# Packing around a methionine: a minibinder for RNA pyrophosphohydrolase

A methionine sat in the middle of this site on bacterial RNA pyrophosphohydrolase, its flexible, nonpolar side chain projecting from a helix rich in charged residues. Beside it lay a patch of strands and the neighbouring loops. The designs below were variants of a 71-residue minibinder modelled against that surface. All structures and outcomes here are computed predictions, not measurements, and real binding may differ.

Target sequence: MKSYLTELRGLIGHRLLLLPSVAAVIHDPAGNLLLQEKSSGEGWSLPAGAIEPGETPQETVIREVMEETGMAVTPAVILGVFGGHAFRYTYPNGDQVEYIVTLFRCQILEDKGAWADCETRSLGYFARDDMPPLAVPYPISALFP

Starting binder: ETLLERAEKMLAFKERMLKNKIEILEKLEKSGKSPEVIRVARKIVKDKKEELKEYRIYVKAVEKLEAAENN

Structure prediction before any mutation:
């Protein structure tokens, strides 16, 4: 069965979509930031995803973090809401989005362990001075208080 | 690597991920804290069980395809 976003793309094609989204800021005890590696080798990103119909942003960030990382988190604080032209992305297939991102600082409740020993793509923790490029320009002060 | 071998590897991966999510849900329920997180985790487990059921059907279809090609 096709997702809401897939069905919507079928109607609008590649046209620019304003996409309500969330992202999670999660730190290890040393203060390093959790990022996930995209499965296609496109680099590192925060745990993030689109809000599904009927979800609150809090529910969305809980779901996206659990699905992508295997961690149960609670969204402790909204760090900011980000968007605008700098938050545009064009996918390789030509689909255009402009993210509207509610950024949460999250606290880990339960962790089954990272997928780090999966053979190619997994999670990584990065120090402030070792950050890889991200697709959208969150201010560094939001990522590392 | 055959199509069936890839499908069986993906099935095993999906089973492992579901097991991990069930274990996290059990810990969350035992703690009794954060009812919103527990509710979201229950929905994830329910949805992943349904996804896995559908994927098992797909794997059986691939088995039939491979058997027909070997005839």
């Amino acid at each position: 069965m096709k997702s809401y976003l897939t069905e919507l793309r079928g109607l609008i094609g590649h046209r620019l979509l304003l996409l309500p989204s969330v992202a999670a800021v999660i730190h290890d005890p040393a203060g390093n930031l959790l990022l996930q590696e995209k499965s296609s080798g496109e680099g590192w990103s925060l745990p993030a995803g689109a809000i599904e119909p009927g979800e609150t942003p809090q529910e969305t960030v809980i779901r996206e973090v659990m699905e992508e990382t295997g961690m149960a988190v609670t969204p402790a604080v909204i760090l900011g809401v980000f968007g605008g032209h700098a938050f545009r992305y064009t996918y390789p297939n030509g689909d255009q989005v402009e993210y509207i991102v509610t950024l949460f600082r999250c606290q880990i409740l339960e962790d089954k362990g990272a997928w780090a020993d999966c053979e190619t793509r997994s999670l990584g923790y990065f120090a402030r001075d070792d950050m890889p490029p991200l697709a959208v320009p969150y201010p560094i002060s939001a990522l590392f208080p | 690597e055959t199509l069936l071998e890839r499908a069986e590897k993906m099935l095993a991966f999906k089973e492992r991920m579901l097991k991990n999510k069930i274990e996290i849900l059990e810990k969350l329920e035992k703690s009794g804290k954060s009812p919103e997180v527990i509710r979201v985790a229950r929905k994830i487990v329910k949805d992943k069980k349904e996804e896995l059921k559908e994927y098992r059907i797909y794997v059986k279809a691939v088995e039939k395809l491979e058997a027909a090609e070997n005839n």

In the starting model, the binder's helix 2 lay along the target helix. Binder residues Val37 and Val40 covered the target's Ile62, Ala41 and Ile44 met the central methionine, Met66, and Arg39 formed a salt bridge with target Glu59. On the binder's helix 1, Leu28 rested against the target strands, while Asn20, Glu23 and Ile24 gathered around target Lys112. Throughout, the binder residues discussed have numbers below 50, and the target residues have numbers above it.

## The target helix and the binder loop

The first design, K27N+V40R, ranked far lower than the start. It could not be placed reliably on the target, so only the old contacts offered clues. Lys27 had leaned on the target's Glu110, and Val40 had nestled among Glu59, Ile62 and Arg63. A long, positive arginine might fit badly there, so close to Arg63, although the two substitutions were not separated.

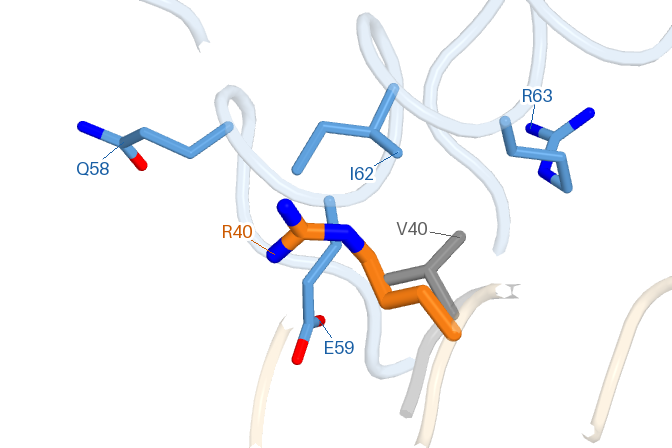
V40R overlaid on the earlier pose near Glu59, Ile62 and Arg63, with the old side chain in gray, the new one in orange and target residues in blue. These views use one predicted model apiece and draw its polar contacts as dashes; the text counts only contacts that most of the models share.

S34F ranked higher than the start and became the running best. Ser34, in the binder's loop, had only grazed the target's Leu109, whereas phenylalanine packed against it, probably giving that nonpolar side chain better cover from water. Elsewhere, binder Lys21 gained contact with Met66, and Ile24 with Glu110.

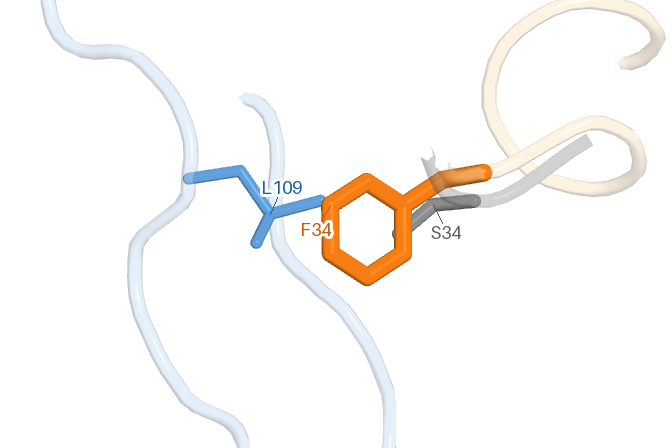
S34F beside the target's Leu109.

For F34L+V40W, the predicted effect was strongly negative. No dependable binding geometry emerged. Leucine kept the loop position nonpolar, while tryptophan put a large double ring where the compact Val40 had met the target helix. Crowding at position 40 was a plausible link to the arginine design, though losing the Phe34 ring may also have mattered.

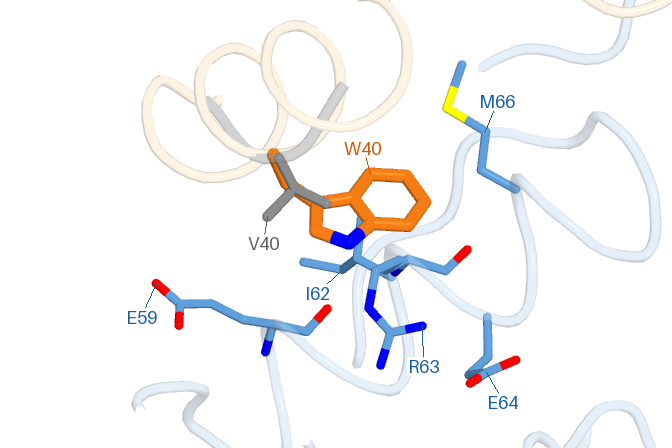
V40W superimposed on the earlier pose, with target residues Glu59, Ile62, Arg63 and Met66.

With E36L, the design ranked higher, and Leu36 joined Phe34 in the running best. Glu36 on helix 2 had held its negative charge close to the target's Glu59. Leucine kept the packing against Glu59 and Ile62, presumably relieving the repulsion and suiting the nonpolar Ile62 better. Phe34 also reached target Thr74.

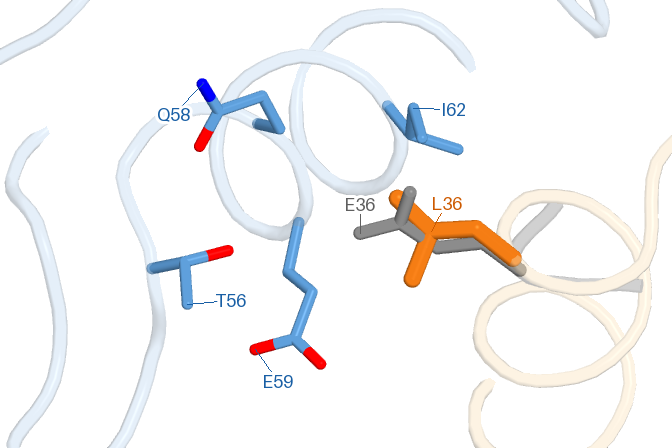
E36L next to Gln58, Glu59 and Ile62 of the target.

## Helix 1 and the charged rim

I24A left the ranking about unchanged and was not kept. Ile24 on helix 1 had touched the target's Glu110 and Lys112; with alanine there, the binder shifted, and Ala24, Lys21 and Ala41 all met target Trp115. Lys21 also hydrogen-bonded to the Ala116 backbone. These gains may have offset the loss of Asn20's packing on Lys112 and of the salt bridges from Arg16 to Asp117 and Glu23 to Lys112.

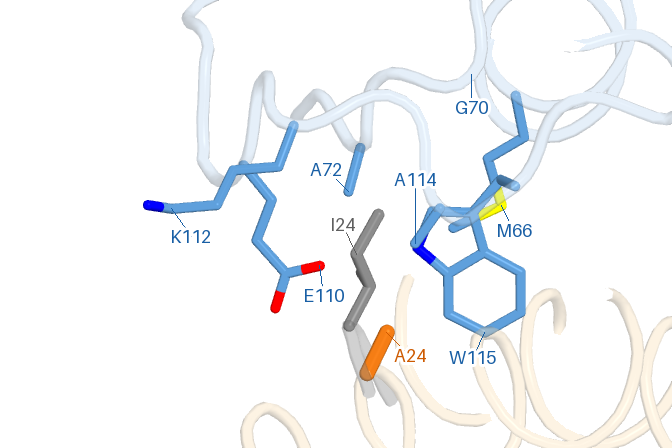
I24A among target residues Glu110, Lys112 and Trp115.

The pair K21F+I24Y ranked lower than the running best. Phe21 lay against Met66 as lysine had, while Tyr24 traded Lys112 for the target's Ala72, packing on it and hydrogen-bonding to its backbone. Asn20 and Glu23 also let go of Lys112, and Arg16 of Asp117. The new hydrogen bond apparently did not make up for the disturbance along helix 1.

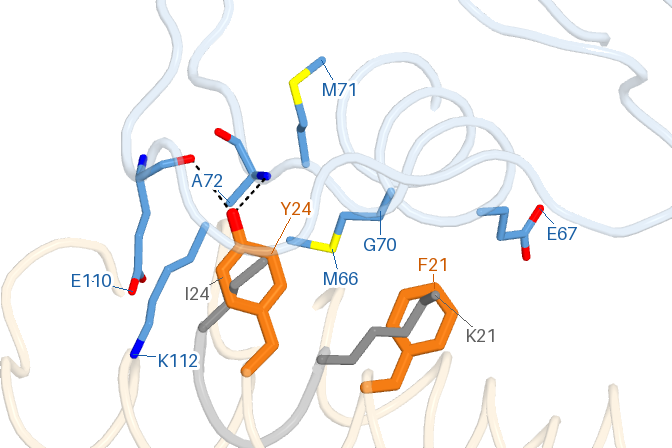
K21F+I24Y with the target's Met66, Ala72, Glu110 and Lys112.

I24M+A41G had a negative predicted effect. Met24 kept isoleucine's partners and added target Ala114 and Trp115, and the binder shifted, shedding the same helix 1 contacts as with I24A. On helix 2, Gly41 hardly reached Met66, where alanine had packed. Since a similar shift had been neutral before, the missing methyl group or glycine's poor helix propensity was a reasonable suspect.

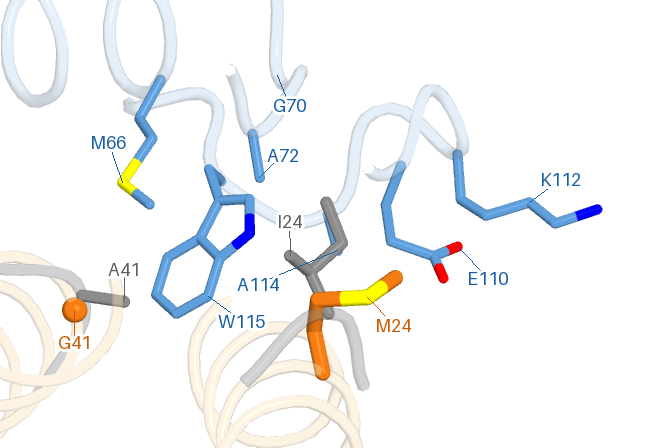
I24M+A41G near target residues Met66, Lys112, Ala114 and Trp115.

Combining F34E+R39D lowered the ranking. Glu34 stayed on the target's Leu109 but lost Thr74, and Asp39 made no stable contact where arginine had paired with Glu59. The Arg16 salt bridge and Ile24's contact with Glu110 went too. Either acid could have been costly, since one replaced a ring on nonpolar surface and the other reversed a complementary charge.

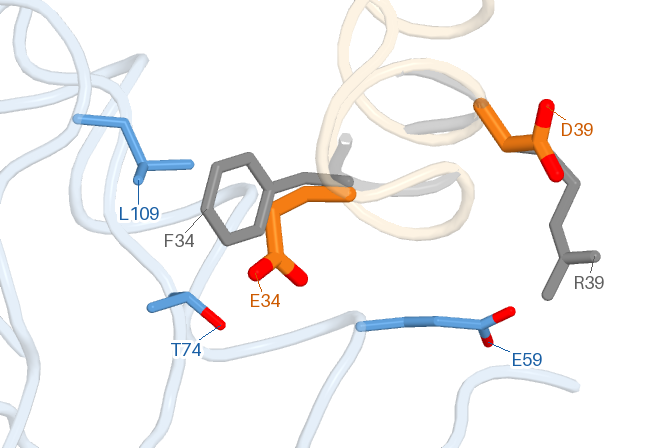
F34E+R39D with Glu59, Thr74 and Leu109 of the target.

K21H+E23K ranked about level with the running best, which stayed in place. His21 touched both Met66 and Trp115 on the target, while Lys23 gave up glutamate's salt bridge to Lys112. Ile24 exchanged Glu110 for Gly70, Leu28 left Leu109, and Arg16 parted from Asp117. The added ring contact may have balanced these losses, or they may simply have mattered little.

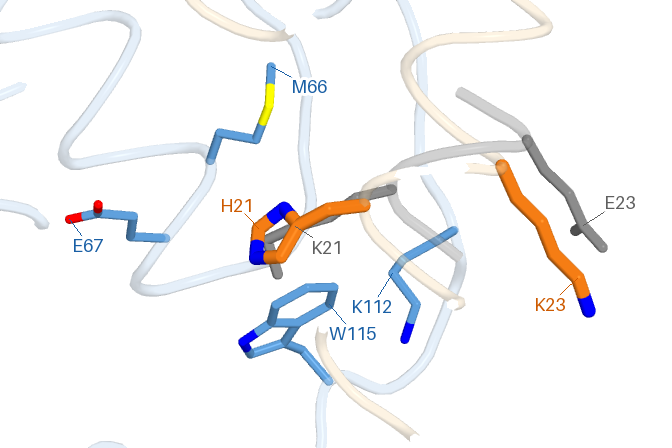
K21H+E23K alongside target residues Met66, Lys112 and Trp115.

## Around the target's Met66 and Leu109

The predicted effect of K21F+A41I was positive, and both substitutions were carried forward. Phe21 spanned Met66 and Trp115 from helix 1, while Ile41 reached from helix 2 to Met66 and Ala72, plausibly enclosing the methionine more fully. Lys27 gained a salt bridge to target Glu110, although Arg16 lost Asp117 and Leu28 lost Ala72. Phe21 had also appeared in a lower-ranking design, so its presence alone did not ensure a gain.

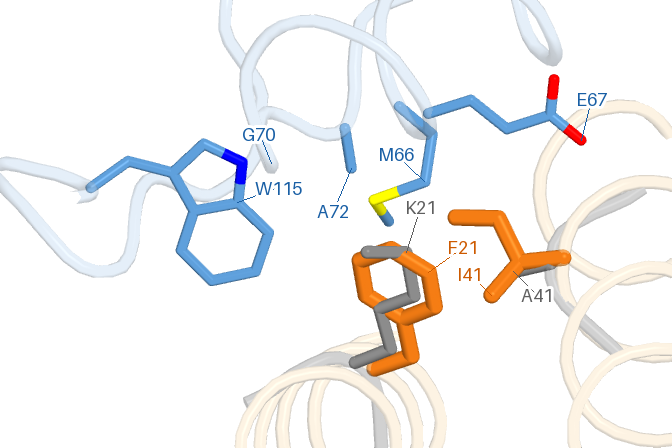
K21F+A41I around the target's Met66, Ala72 and Trp115.

M17R+F21M made no appreciable difference to the ranking and was not adopted. Met17 and Phe21 had both rested on the target's Trp115. Arg17 found no lasting partner, and Met21 kept only Met66, which suggested that these contacts with the tryptophan were dispensable.

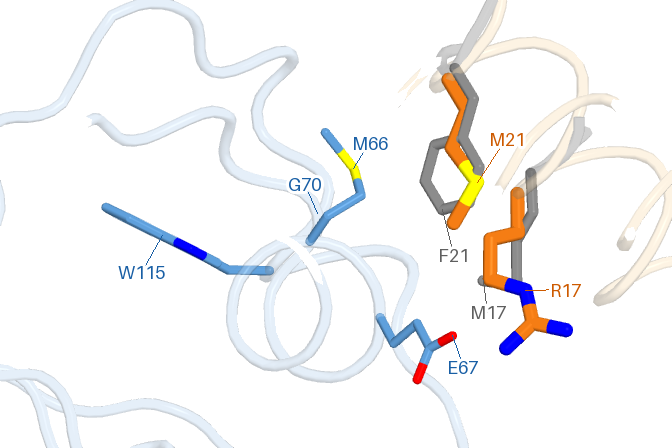
M17R+F21M near Met66 and Trp115 of the target.

The design carrying F34H+I41R ranked far lower. His34, smaller and more polar than phenylalanine, held Leu109 but not Thr74. Arg41 still lay against Met66 and Ala72 and added a hydrogen bond to the target's Met71 backbone, while Ile24 lost touch with Met66. Placing a charge in this nonpolar spot probably cost more than the hydrogen bond returned, though histidine may have contributed.

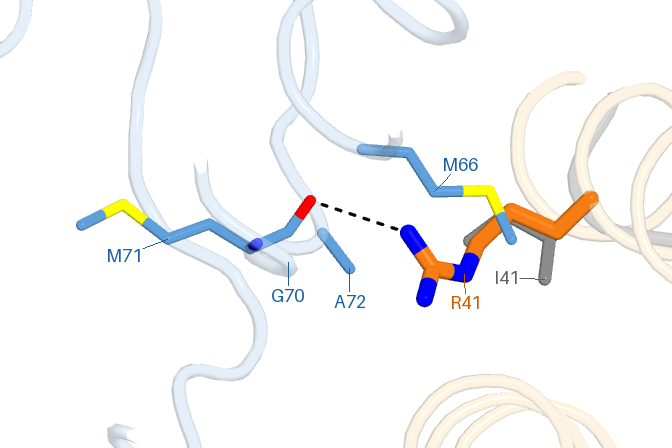
I41R beside target residues Met66, Met71 and Ala72.

On its own, F34Y was roughly neutral, so Phe34 stayed. Tyrosine covered the target's Thr74 and Leu109 just as phenylalanine had. The shared aromatic ring seemed to be the useful feature, with the extra hydroxyl making little difference.

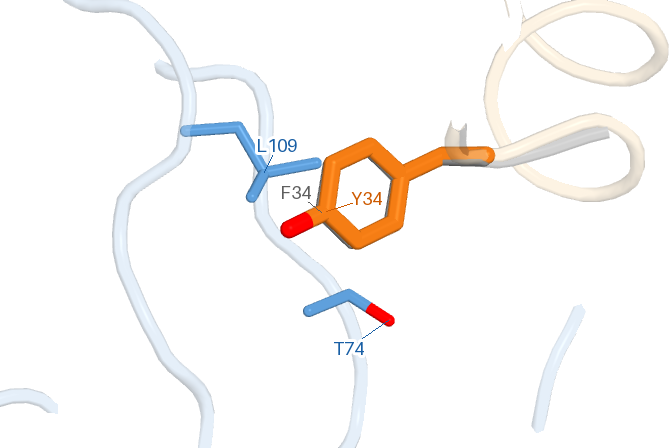
F34Y against the target's Thr74 and Leu109.

F21M+I44V ranked higher and became the running best. Met21 kept Met66 without Trp115, and on helix 2 the shorter Val44 kept Arg63 without Met66. The contacts did not explain the gain. F21M had earlier been part of a neutral pair, which hinted at a role for valine, but neither substitution was tested alone.

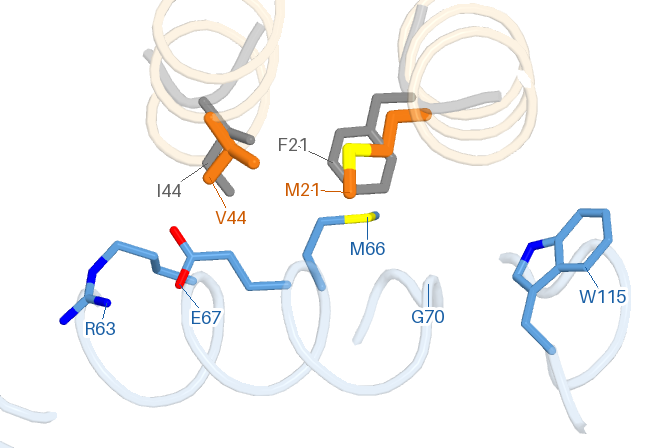
F21M+I44V with target residues Arg63, Met66 and Trp115.

## The strands, the Lys112 loop and the centre

M10Q+L28F moved the design down the ranking. Binder position 10 only brushed the target's Thr120 with either side chain. Phe28 kept leucine's contacts with Leu109 and Glu110 and added Ala72, but Ile41 lost Ala72 and Phe34 lost Thr74. The larger ring may have displaced its neighbours from the strands.

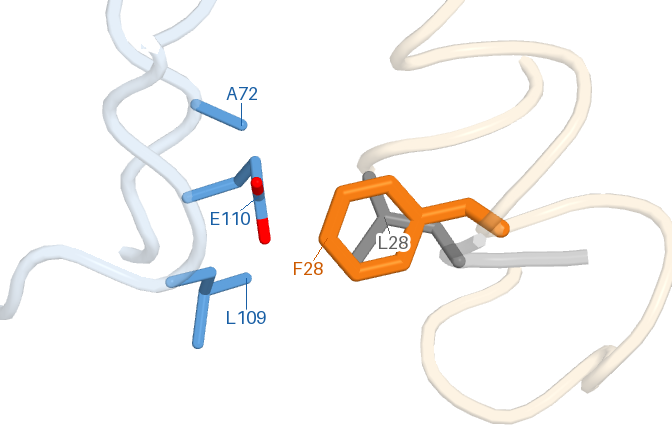
L28F next to Ala72, Leu109 and Glu110 of the target.

For N20Y+K27Y, both on helix 1, the predicted effect was negative. Tyr20 retained the target's Lys112 and extended to Ala114. Tyr27 still lay on Glu110 but, being uncharged, could not keep lysine's salt bridge. Leu28 also lost Glu110, and Phe34 lost Thr74, so the added aromatic surface seemed a poor trade for the existing fit.

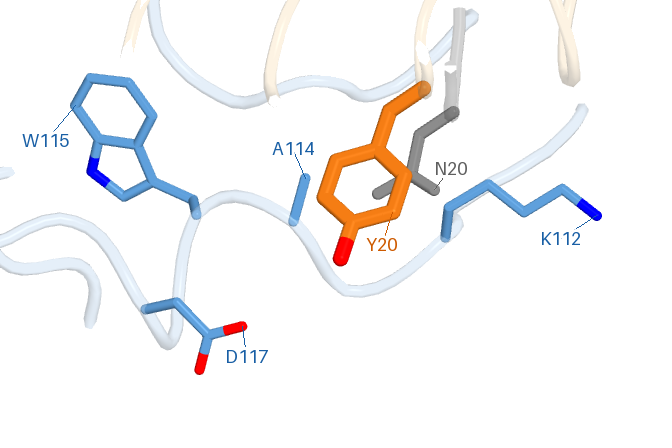
N20Y near the target's Lys112, Ala114 and Trp115.

I24F+K48R ranked far below the running best. Like the earlier tyrosine, Phe24 gained Ala72 and lost Lys112. Nearby, Asn20 no longer packed on Lys112, nor Lys27 on Glu110, nor Leu28 on Leu109. On helix 2, Arg48 preserved lysine's contact with target Glu67 and added a hydrogen bond to its backbone. With the losses concentrated on helix 1, the ring at position 24 was the likelier cause.

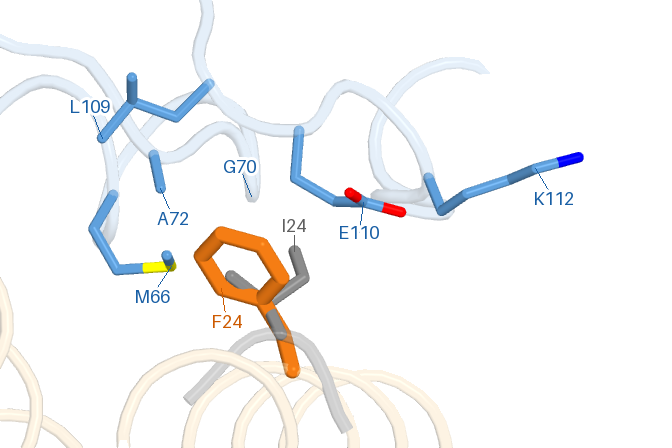
I24F among target residues Met66, Ala72, Glu110 and Lys112.

A lower ranking followed N20L+E23K. Leu20 scarcely met the target's Lys112, where asparagine had packed, and Lys23 replaced a salt bridge partner with a like charge that made no persistent contact. Phe34 also slipped off Thr74. E23K had been tolerated alongside K21H, so the cost may have come from Leu20 or from loosening both holds on Lys112 together.

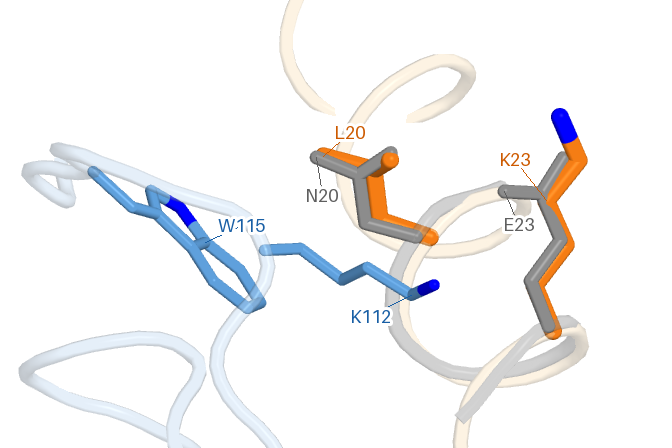
N20L+E23K with Lys112 and Trp115 of the target.

The single substitution I41F had a negative predicted effect. Phenylalanine kept Met66 and Ala72 and also reached target Ile62, and Val44 gained Met66. On helix 1, however, Ile24 lost Met66 and Leu28 lost Glu110. The ring was probably too bulky to share the centre with those side chains.

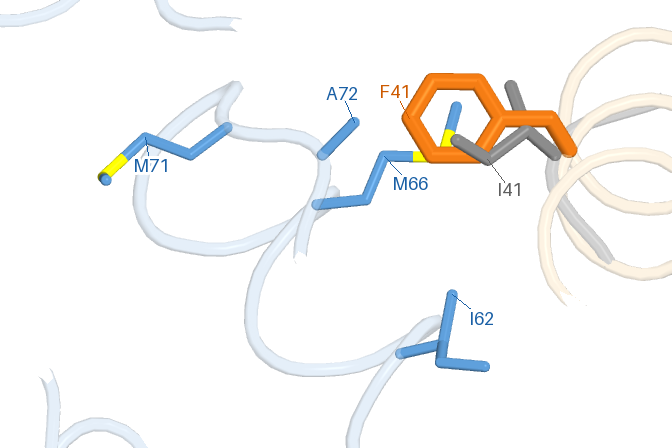
I41F beside the target's Ile62, Met66 and Ala72.

## What this target wants from a binder

The best design overall carried K21M+S34F+E36L+A41I+I44V. It ranked far higher than the start, and its interface was predicted with confidence.

Final binder: ETLLERAEKMLAFKERMLKNMIEILEKLEKSGKFPLVIRVIRKVVKDKKEELKEYRIYVKAVEKLEAAENN

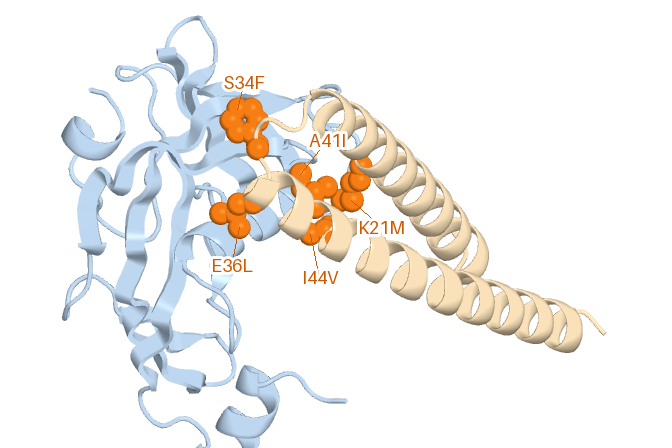
The whole final complex, with the target in pale blue, the binder in pale orange and the side chains that differ from the start as orange spheres.

The predictions favored a nonpolar core of moderately sized side chains. The binder's Met21, Ile24 and Ile41 surrounded target Met66, while Leu36, Val37 and Val40 covered Ile62, and Val44 sat on Arg63. Over the target strands, they favored leucine at position 28 and an aromatic ring at 34, either phenylalanine or tyrosine, on Thr74 and Leu109. At the rim, the best design kept complementary charges, pairing binder Arg39 with Glu59, Lys27 with Glu110 and Glu23 with Lys112, although none of those salt bridges was tested in isolation.

Single substitutions argued against glutamate at position 36, beside the target's Glu59, and against phenylalanine at 41. Paired substitutions suggested, less directly, avoiding large residues at 40, glycine or arginine at 41, aromatic rings at 24 and 28, and glutamate or histidine at 34. Extra contacts and backbone hydrogen bonds often appeared in lower-ranking designs, so the predictions seemed to favor side chains that suited the local surface and left room for their neighbours.